The target is YafQ, the toxin of the bacterial YafQ-DinJ toxin-antitoxin system. The site is a largely helical surface with a strand along its edge, and the binder is a 92-residue minibinder.

Target sequence: MRTIRYTAQFKKDFKLAQRRGRNIKLFKEILTALANDQPLDVRYRDHALMGRYSGTRECHVQPDWLLIYRLTEEEVTLVRLGSHADLF

Starting binder: SEEEREISERLKRRQRRALEELLEHIERGGSKALKELDEDMLYKYLEFKIYADDAAEEEDEEERKRKFRKAMRIAREFQRLAEEAARLARQQ

Modelled complex:
């Protein structure tokens, strides 16, 4: 299982998502898959990012609720969590 | 004043140590009980780490106490999940 890390901005994003009452069911599924080095279901539209987020990947937890993360063999780093408008 | 600063720092160290000890206790129990990833436990573990960091970073005493209580509540929820997982494993 990969070690789970997160950025300071992800911590803020996570708390905001909880305050807004986001449904966490799909987030739990994605987190578990990433931690166990399992492929994400195609429904999550996982892909690499460029530009300011170069070196990260993005998946769609739900429409307009995005998770940006980075992987190594040993770690998953949660970078951002939010709407397209919040992250870009 | 220096006395006020020293009292504040002592309280911060005590609170930080309490959170660290609880995290160590949770990780010991969870690590032994789980070979496979449990979605609910993994999420609760992330949630605890986030709110524990939040409490440890807070400089205002009243806010730190409030955040500490929240982190402790999350830790007890994690402990409940870990205990249930261990109970089910013993039934095997």
């Amino acid at each position: 299982m990969r070690t789970i890390r997160y950025t300071a901005q992800f911590k803020k994003d996570f708390k905001l998502a909880q305050r807004r009452g986001r449904n966490i069911k799909l987030f739990k599924e994605i987190l578990t898959a990433l931690a166990n080095d399992q492929p994400l279901d195609v429904r999550y539209r996982d892909h690499a990012l460029m530009g300011r987020y170069s070196g990260t990947r993005e998946c769609h937890v739900q429409p307009d609720w995005l998770l940006i993360y980075r992987l190594t063999e040993e770690e998953v780093t949660l970078v951002r969590l939010g709407s397209h408008a919040d992250l870009f | 004043s220096e006395e006020e600063r020293e009292i504040s720092e002592r309280l911060k160290r005590r609170q930080r140590r309490a959170l660290e000890e609880l995290l160590e206790h949770i990780e010991r129990g969870g690590s032994k009980a789980l070979k496979e990833l449990d979605e609910d436990m993994l999420y609760k573990y992330l949630e605890f780490k986030i709110y524990a960091d939040d409490a440890a970073e807070e400089e205002d005493e009243e806010e730190r106490k409030r955040k500490f209580r929240k982190a402790m509540r999350i830790a007890r929820e994690f402990q409940r999940l870990a205990e249930e997982a261990a109970r089910l494993a013993r039934q095997q």

At the start, the binder's second helix sets Leu42, Tyr43, Leu46 and Ile50 against a hydrophobic patch that includes target Ile4, Tyr6, Phe10, Phe14, Phe27 and Leu31. Around it, binder carboxylates pair with target Lys11, Lys15 and Lys28, and target Gln18 provides hydrogen bonds. All structures and outcomes here are computed predictions, assessed at the interface, and none is measured.

## Design 1: positions 43 and 50

For Tyr43→Trp + Ile50→Asn, the predicted result is a large loss of binding relative to the start. The variant cannot be placed reliably on the target, so its contacts are unknown. Tyr43 lies against target Phe14, Ile24, Phe27 and Lys28, where an indole may be too bulky, while Asn50 would put a polar amide among the target's aromatic rings. Either could be responsible.

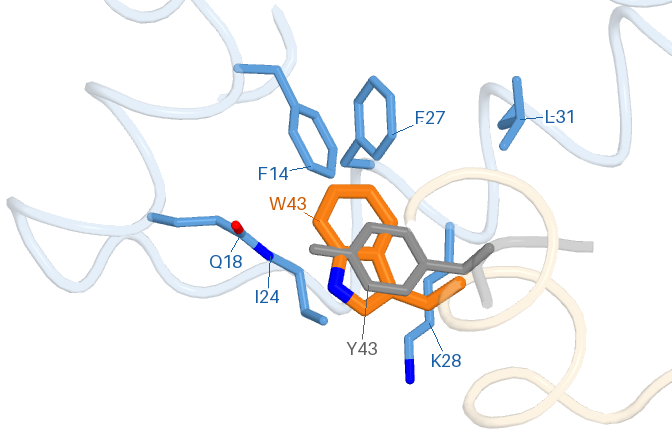
Tyr43→Trp overlaid on the earlier pose, with the old side chain gray, the new one orange, and target residues including Phe14, Ile24 and Phe27 blue. These views use one predicted model apiece and draw its polar contacts as dashes; some don't hold up in repeat predictions, and the text doesn't count them.

## Design 2: positions 1 and 50

Swap in Ser1→Asn + Ile50→Val and the binder is expected to bind much like the starting design. Binder position 1 makes no lasting contact either way. Valine keeps the backbone hydrogen bond to target Tyr6 and most of the packing but gives up target Phe10, which binder Leu46 picks up, perhaps in compensation.

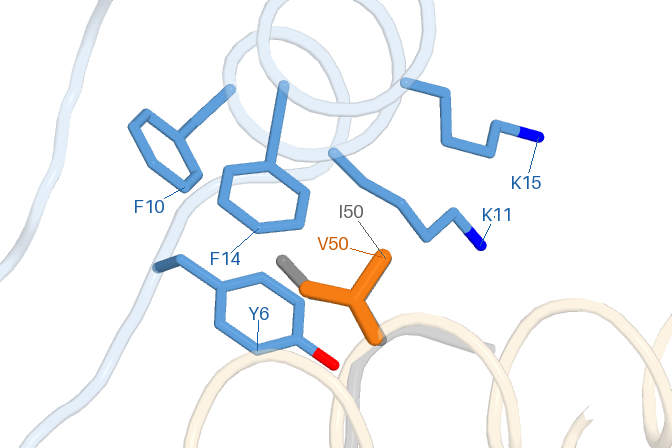
Ile50→Val beside target Tyr6, Phe10, Lys11 and Phe14.

## Design 3: position 37

With Leu37→His, predicted affinity stays about level. The leucine only grazes target Met1 and Thr32, and histidine finds no regular partner, so there seems little at stake here.

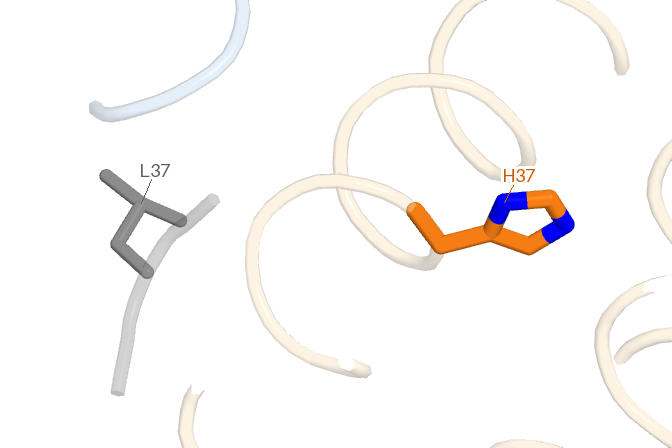
Leu37→His with the old binder overlaid on the new pose and no target residue near enough to draw.

## Design 4: position 47

Judged against the start, still the best design so far, Glu47→Asp weakens predicted binding. Aspartate, a methylene shorter, keeps the hydrogen bond to target Gln18 but leaves target Phe14. Binder Ile50 also loses its backbone hydrogen bond to target Tyr6 and its contact with target Phe10. The cost may come from this wider loosening, in this particular background.

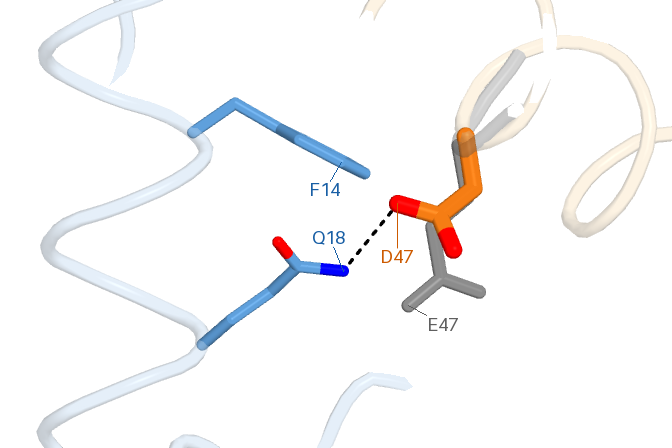
Glu47→Asp beside target Phe14 and Gln18.

## Design 5: positions 37 and 42

According to the prediction, Leu37→Val + Leu42→Phe makes the binder hardly better or worse at holding the target. Val37 stays out of the interface. Phe42 keeps leucine's contacts with target Ile4, Leu31 and Thr32 and extends to target Met1, Ala35 and Asn36. There appears to be room for a ring, though the pair brings no net benefit.

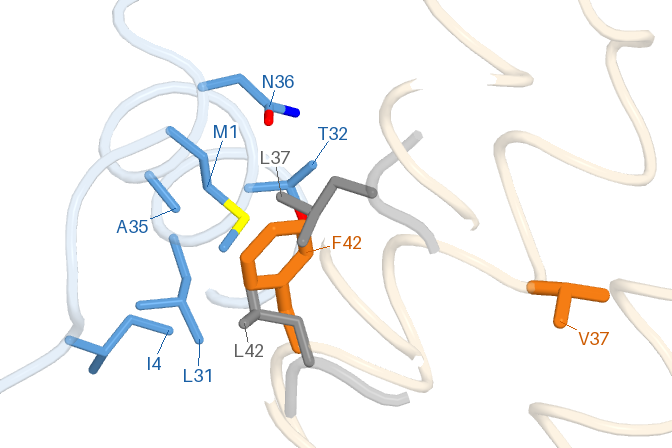
Leu37→Val + Leu42→Phe with target Met1, Ile4, Leu31 and Ala35.

## Design 6: positions 46 and 51

The Leu46→Met + Tyr51→Glu variant is expected to bind less tightly than the start, which remains the best design so far. Methionine gains target Phe14 but loses target Tyr6 and Leu78. Glu51 forms a salt bridge with target Lys15, yet both it and binder Tyr43 now lack a hydrogen bond to target Gln18. An exposed ion pair may not repay those losses, although the two mutations cannot be separated.

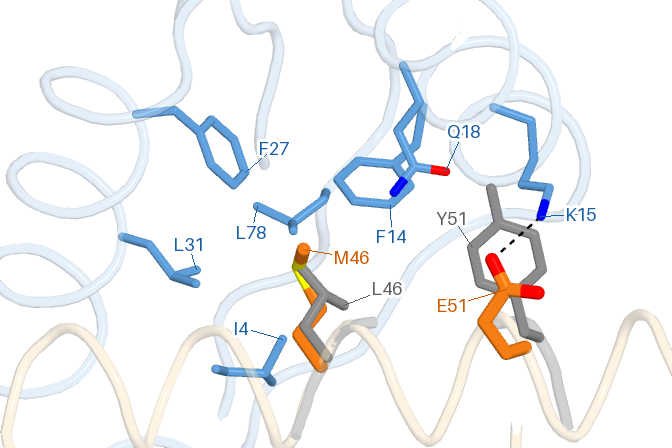
Leu46→Met + Tyr51→Glu among target Phe14, Lys15, Gln18, Phe27 and Leu31.

## Design 7: positions 21 and 92

For Glu21→Pro + Gln92→Glu, the computed result is a gain in binding over the start. Neither position has a lasting target contact, before or after. Elsewhere, binder Leu23 meets target Met1, and some packing against target Lys15 and Lys28 disappears. Proline could alter the course of the binder's first helix, but the contacts do not really explain the gain. Both mutations are carried forward.

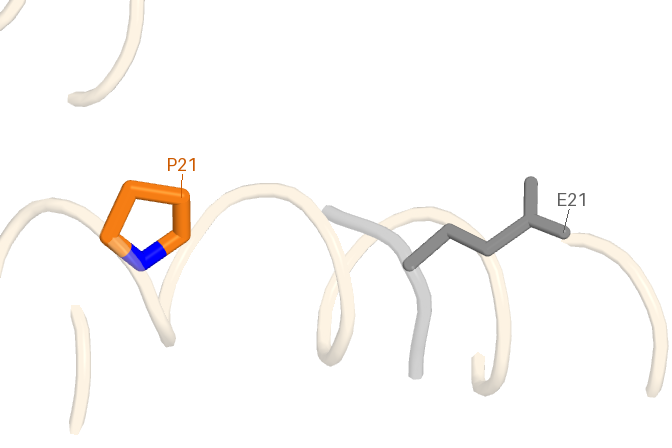
Glu21→Pro with the old binder overlaid on the new pose and no target residue within drawing range.

## Design 8: position 26

Swap in Ile26→Leu and the model gives a stronger binder than the best design so far. Isoleucine has no lasting contact, whereas leucine just brushes target Thr32. That seems too little to account for the result; leucine's greater helix propensity may help the first helix. The mutation is kept.

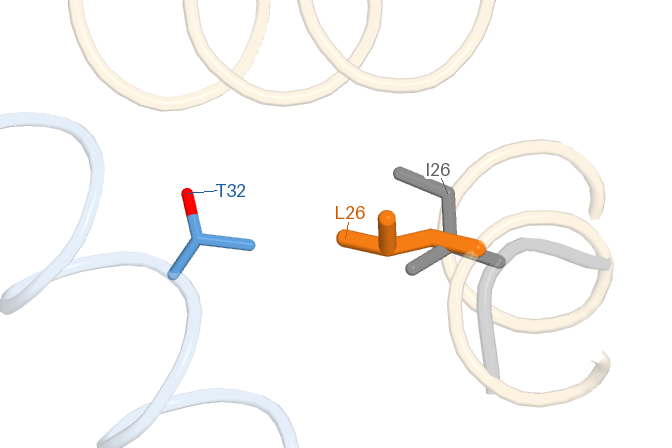
Ile26→Leu near target Thr32.

## Design 9: positions 23 and 43

With Leu23→Tyr + Tyr43→Met, predicted affinity is essentially retained. Tyr23 trades packing against target Met1 for hydrogen bonds to target Gln38 and the backbone of target Asn36. Met43 covers the same residues as the tyrosine, suggesting that a flexible hydrophobic chain can substitute for the ring. Binder Arg16 gains target Met1, while several contacts with target Tyr6 go. Design 8 remains the best so far.

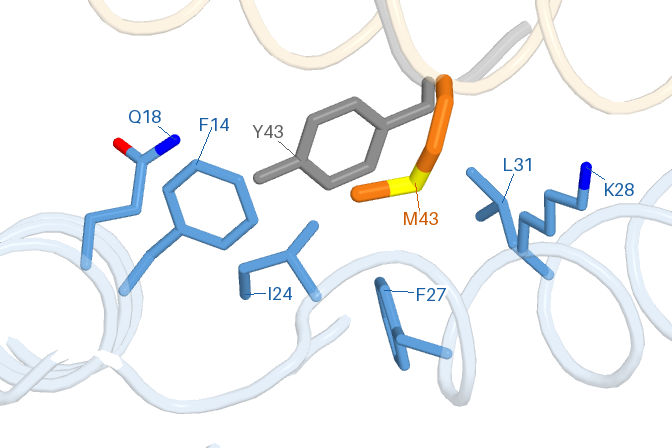
Tyr43→Met against target Phe14, Ile24, Phe27 and Lys28.

## Design 10: positions 38 and 47

Judged against the best design so far, Asp38→Val + Glu47→Asp confers improved binding in the prediction. Binder position 38 has no lasting contact as either residue. Asp47 now keeps both target Phe14 and Gln18, unlike in design 4. On the binder's first helix, Arg16 engages target Met1 and Leu23 reaches target Asn36, while Leu46 and Lys49 on the second helix release target Tyr6.

The same aspartate that hurts on the starting sequence is thus accommodated here, possibly because the binder sits a little differently. Neither mutation can take the credit alone, and both are carried forward.

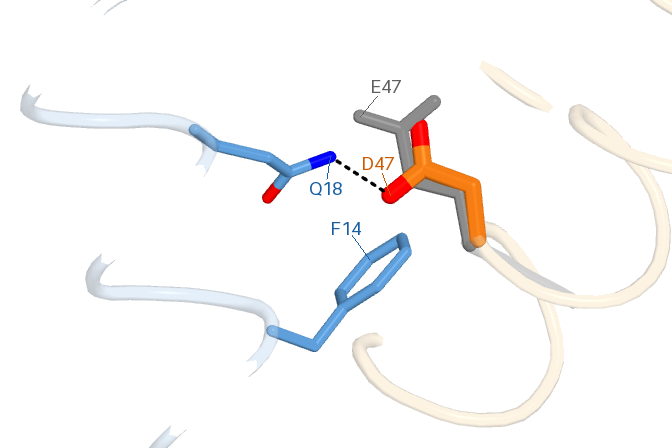
Glu47→Asp with target Phe14 and Gln18.

## Design 11: positions 31 and 39

According to the prediction, Ser31→Gly + Glu39→Gln leaves the binder's hold about the same as in design 10. Position 31 is in a binder loop without lasting target contacts. Gln39 still lies against target Glu29 and Thr32 and removes a close approach of negative charges, so that repulsion probably costs little.

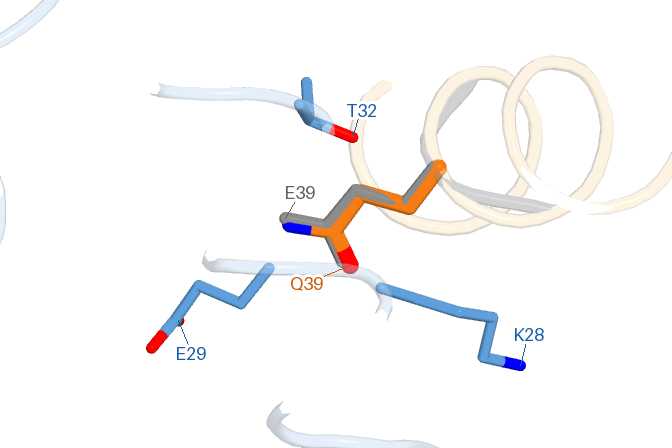
Glu39→Gln beside target Lys28, Glu29 and Thr32.

## Design 12: positions 40 and 49

The Asp40→Ser + Lys49→Met variant is expected to bind about as well as the best design so far. Serine replaces the salt bridge to target Lys28 with a hydrogen bond. Methionine rests against target Ile4, whose backbone the lysine hydrogen bonds. Each position keeps its partner through different chemistry, which may explain the even result.

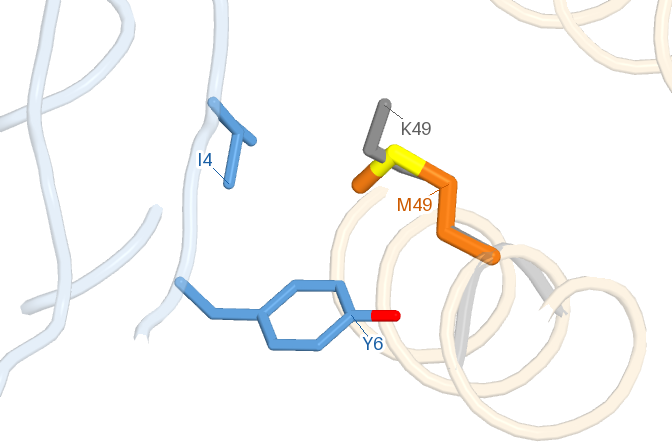
Lys49→Met beside target Ile4 and Tyr6.

## Design 13: positions 46 and 51

For Leu46→Val + Tyr51→Arg, modelled binding comes out near parity with the best design so far. Valine keeps target Phe14 and Leu31 and adds target Ile4, but loses target Phe10, Phe27 and Leu78. Arginine brings positive charge near target Lys15 while preserving the hydrogen bond to target Gln18. Glu51 in design 6 loses that bond, hinting that it matters more than charge pairing here.

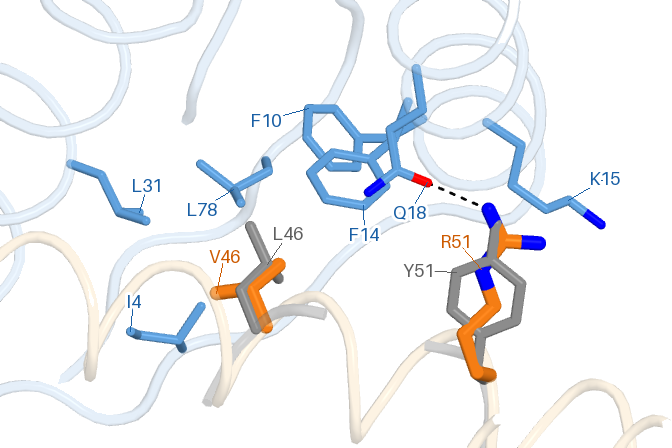
Leu46→Val + Tyr51→Arg among target Ile4, Phe14, Lys15, Gln18 and Leu31.

## Design 14: positions 16 and 39

Swap in Arg16→Lys + Glu39→Lys and predicted binding ends up much where it was. Lys16 still touches target Met1 but lacks arginine's hydrogen bonds to that residue's backbone and to target Thr3. Lys39 turns the repulsion with target Glu29 into a salt bridge. The effects may cancel, or both may be small.

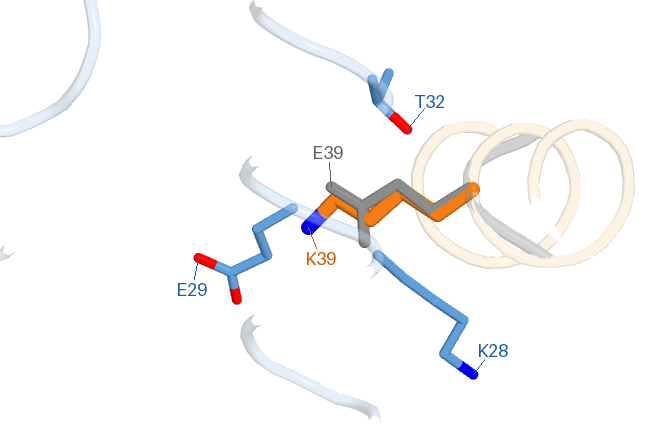
Glu39→Lys beside target Lys28, Glu29 and Thr32.

## Design 15: positions 40 and 42

With Asp40→Glu + Leu42→Tyr, computed affinity falls below that of design 10, still the best so far. Glu40 preserves the salt bridge to target Lys28. Tyr42 gains target Met1 and Ala35 but leaves target Thr32, and binder Arg16, Tyr45 and Lys49 lose contacts with target Thr3, Met1 and Ile4, respectively. Since phenylalanine is tolerated in design 5, the hydroxyl or the changed background may be what unsettles this edge, though Glu40 could contribute.

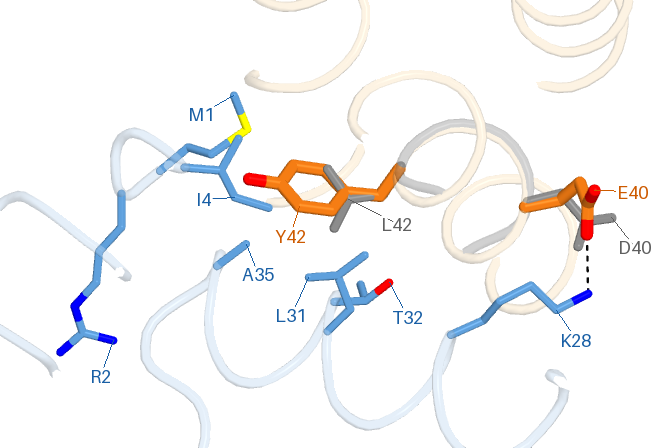
Asp40→Glu + Leu42→Tyr with target Met1, Ile4, Lys28, Leu31 and Ala35.

## Design 16: positions 16 and 39

Judged against the best design so far, Arg16→His + Glu39→Asp confers no clear change in predicted binding. Histidine keeps the packing against target Met1 without arginine's hydrogen bonds. Asp39 hydrogen bonds to target Thr32 and touches target Lys28, but remains near the negative charge of target Glu29. As in design 14, the arginine's bonds look dispensable.

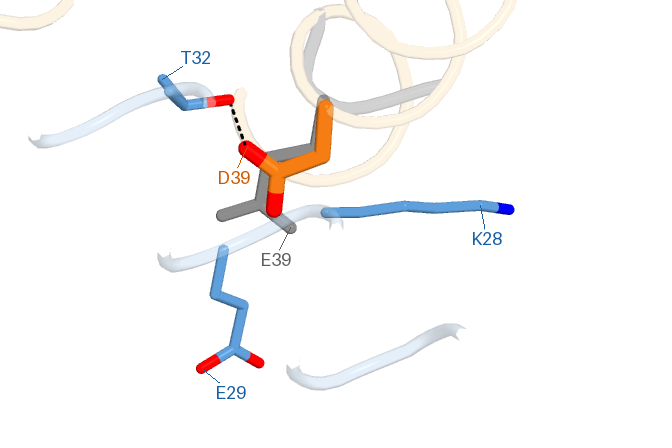
Glu39→Asp beside target Lys28, Glu29 and Thr32.

## Design 17: positions 27 and 45

According to the prediction, Glu27→Gln + Tyr45→Gln makes the binder about equally good at holding the target. Gln27 keeps its contacts with target Asn36 and adds a hydrogen bond to that residue's backbone, plausibly because an amide can donate. Gln45 only skims target Met1 and Ile4, where the tyrosine packs, and binder Leu42 exchanges target Ile4 and Leu31 for target Ala35. The polar gain may offset the lost packing. Neither mutation is kept.

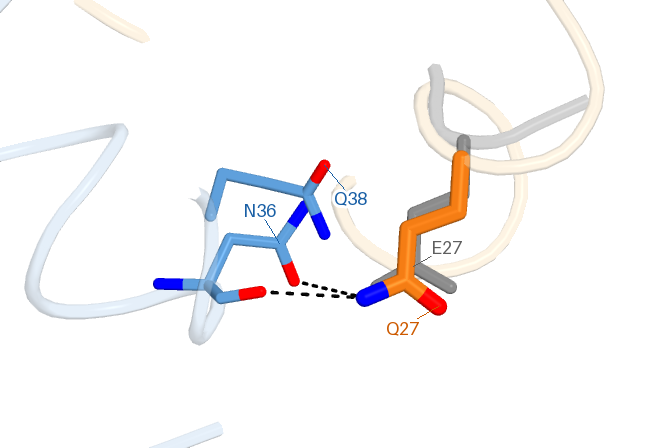
Glu27→Gln beside target Asn36 and Gln38.

## The resulting binder

The best overall is design 10, carrying Glu21→Pro + Ile26→Leu + Asp38→Val + Glu47→Asp + Gln92→Glu. It is predicted to bind far better than the start, with a confidently modelled interface.

Final sequence: SEEEREISERLKRRQRRALEPLLEHLERGGSKALKELVEDMLYKYLDFKIYADDAAEEEDEEERKRKFRKAMRIAREFQRLAEEAARLARQE

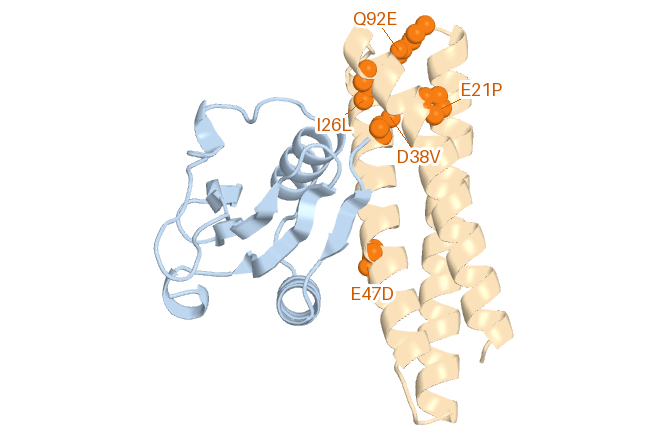
The whole final complex, with the target pale blue, the binder pale orange and side chains that differ from the start as orange spheres.

The predictions favor a hydrophobic stripe on the binder's second helix, with Leu42, Tyr43, Leu46 and Ile50 covering the target's aromatic and aliphatic patch. Phe42, Met43, Val46 and Val50 each appear in designs that hold level, so there is some latitude among nonpolar side chains. Around the stripe, the favored design has hydrogen-bonding groups at binder positions 47 and 51 for target Gln18, Asp53 for target Tyr6, and carboxylates at 40, 54 and 57 for the target's lysines, although serine can serve at 40.

The binder's first helix adds contacts with target Met1 and Asn36, through residues including Arg16, Leu23 and Glu27. These emerge as the design improves, and most retained mutations make little or no target contact, so positions that may influence how the helices sit deserve attention.

The combinations to avoid are Trp43 with Asn50 above all, then Met46 with Glu51, and Glu40 with Tyr42, while Asp47 depends on its background. Matching charges at binder position 39 brings no evident reward. On the whole, the predictions favor keeping the stripe nonpolar, keeping target Gln18 hydrogen bonded, and bringing the first helix against the edge of the site.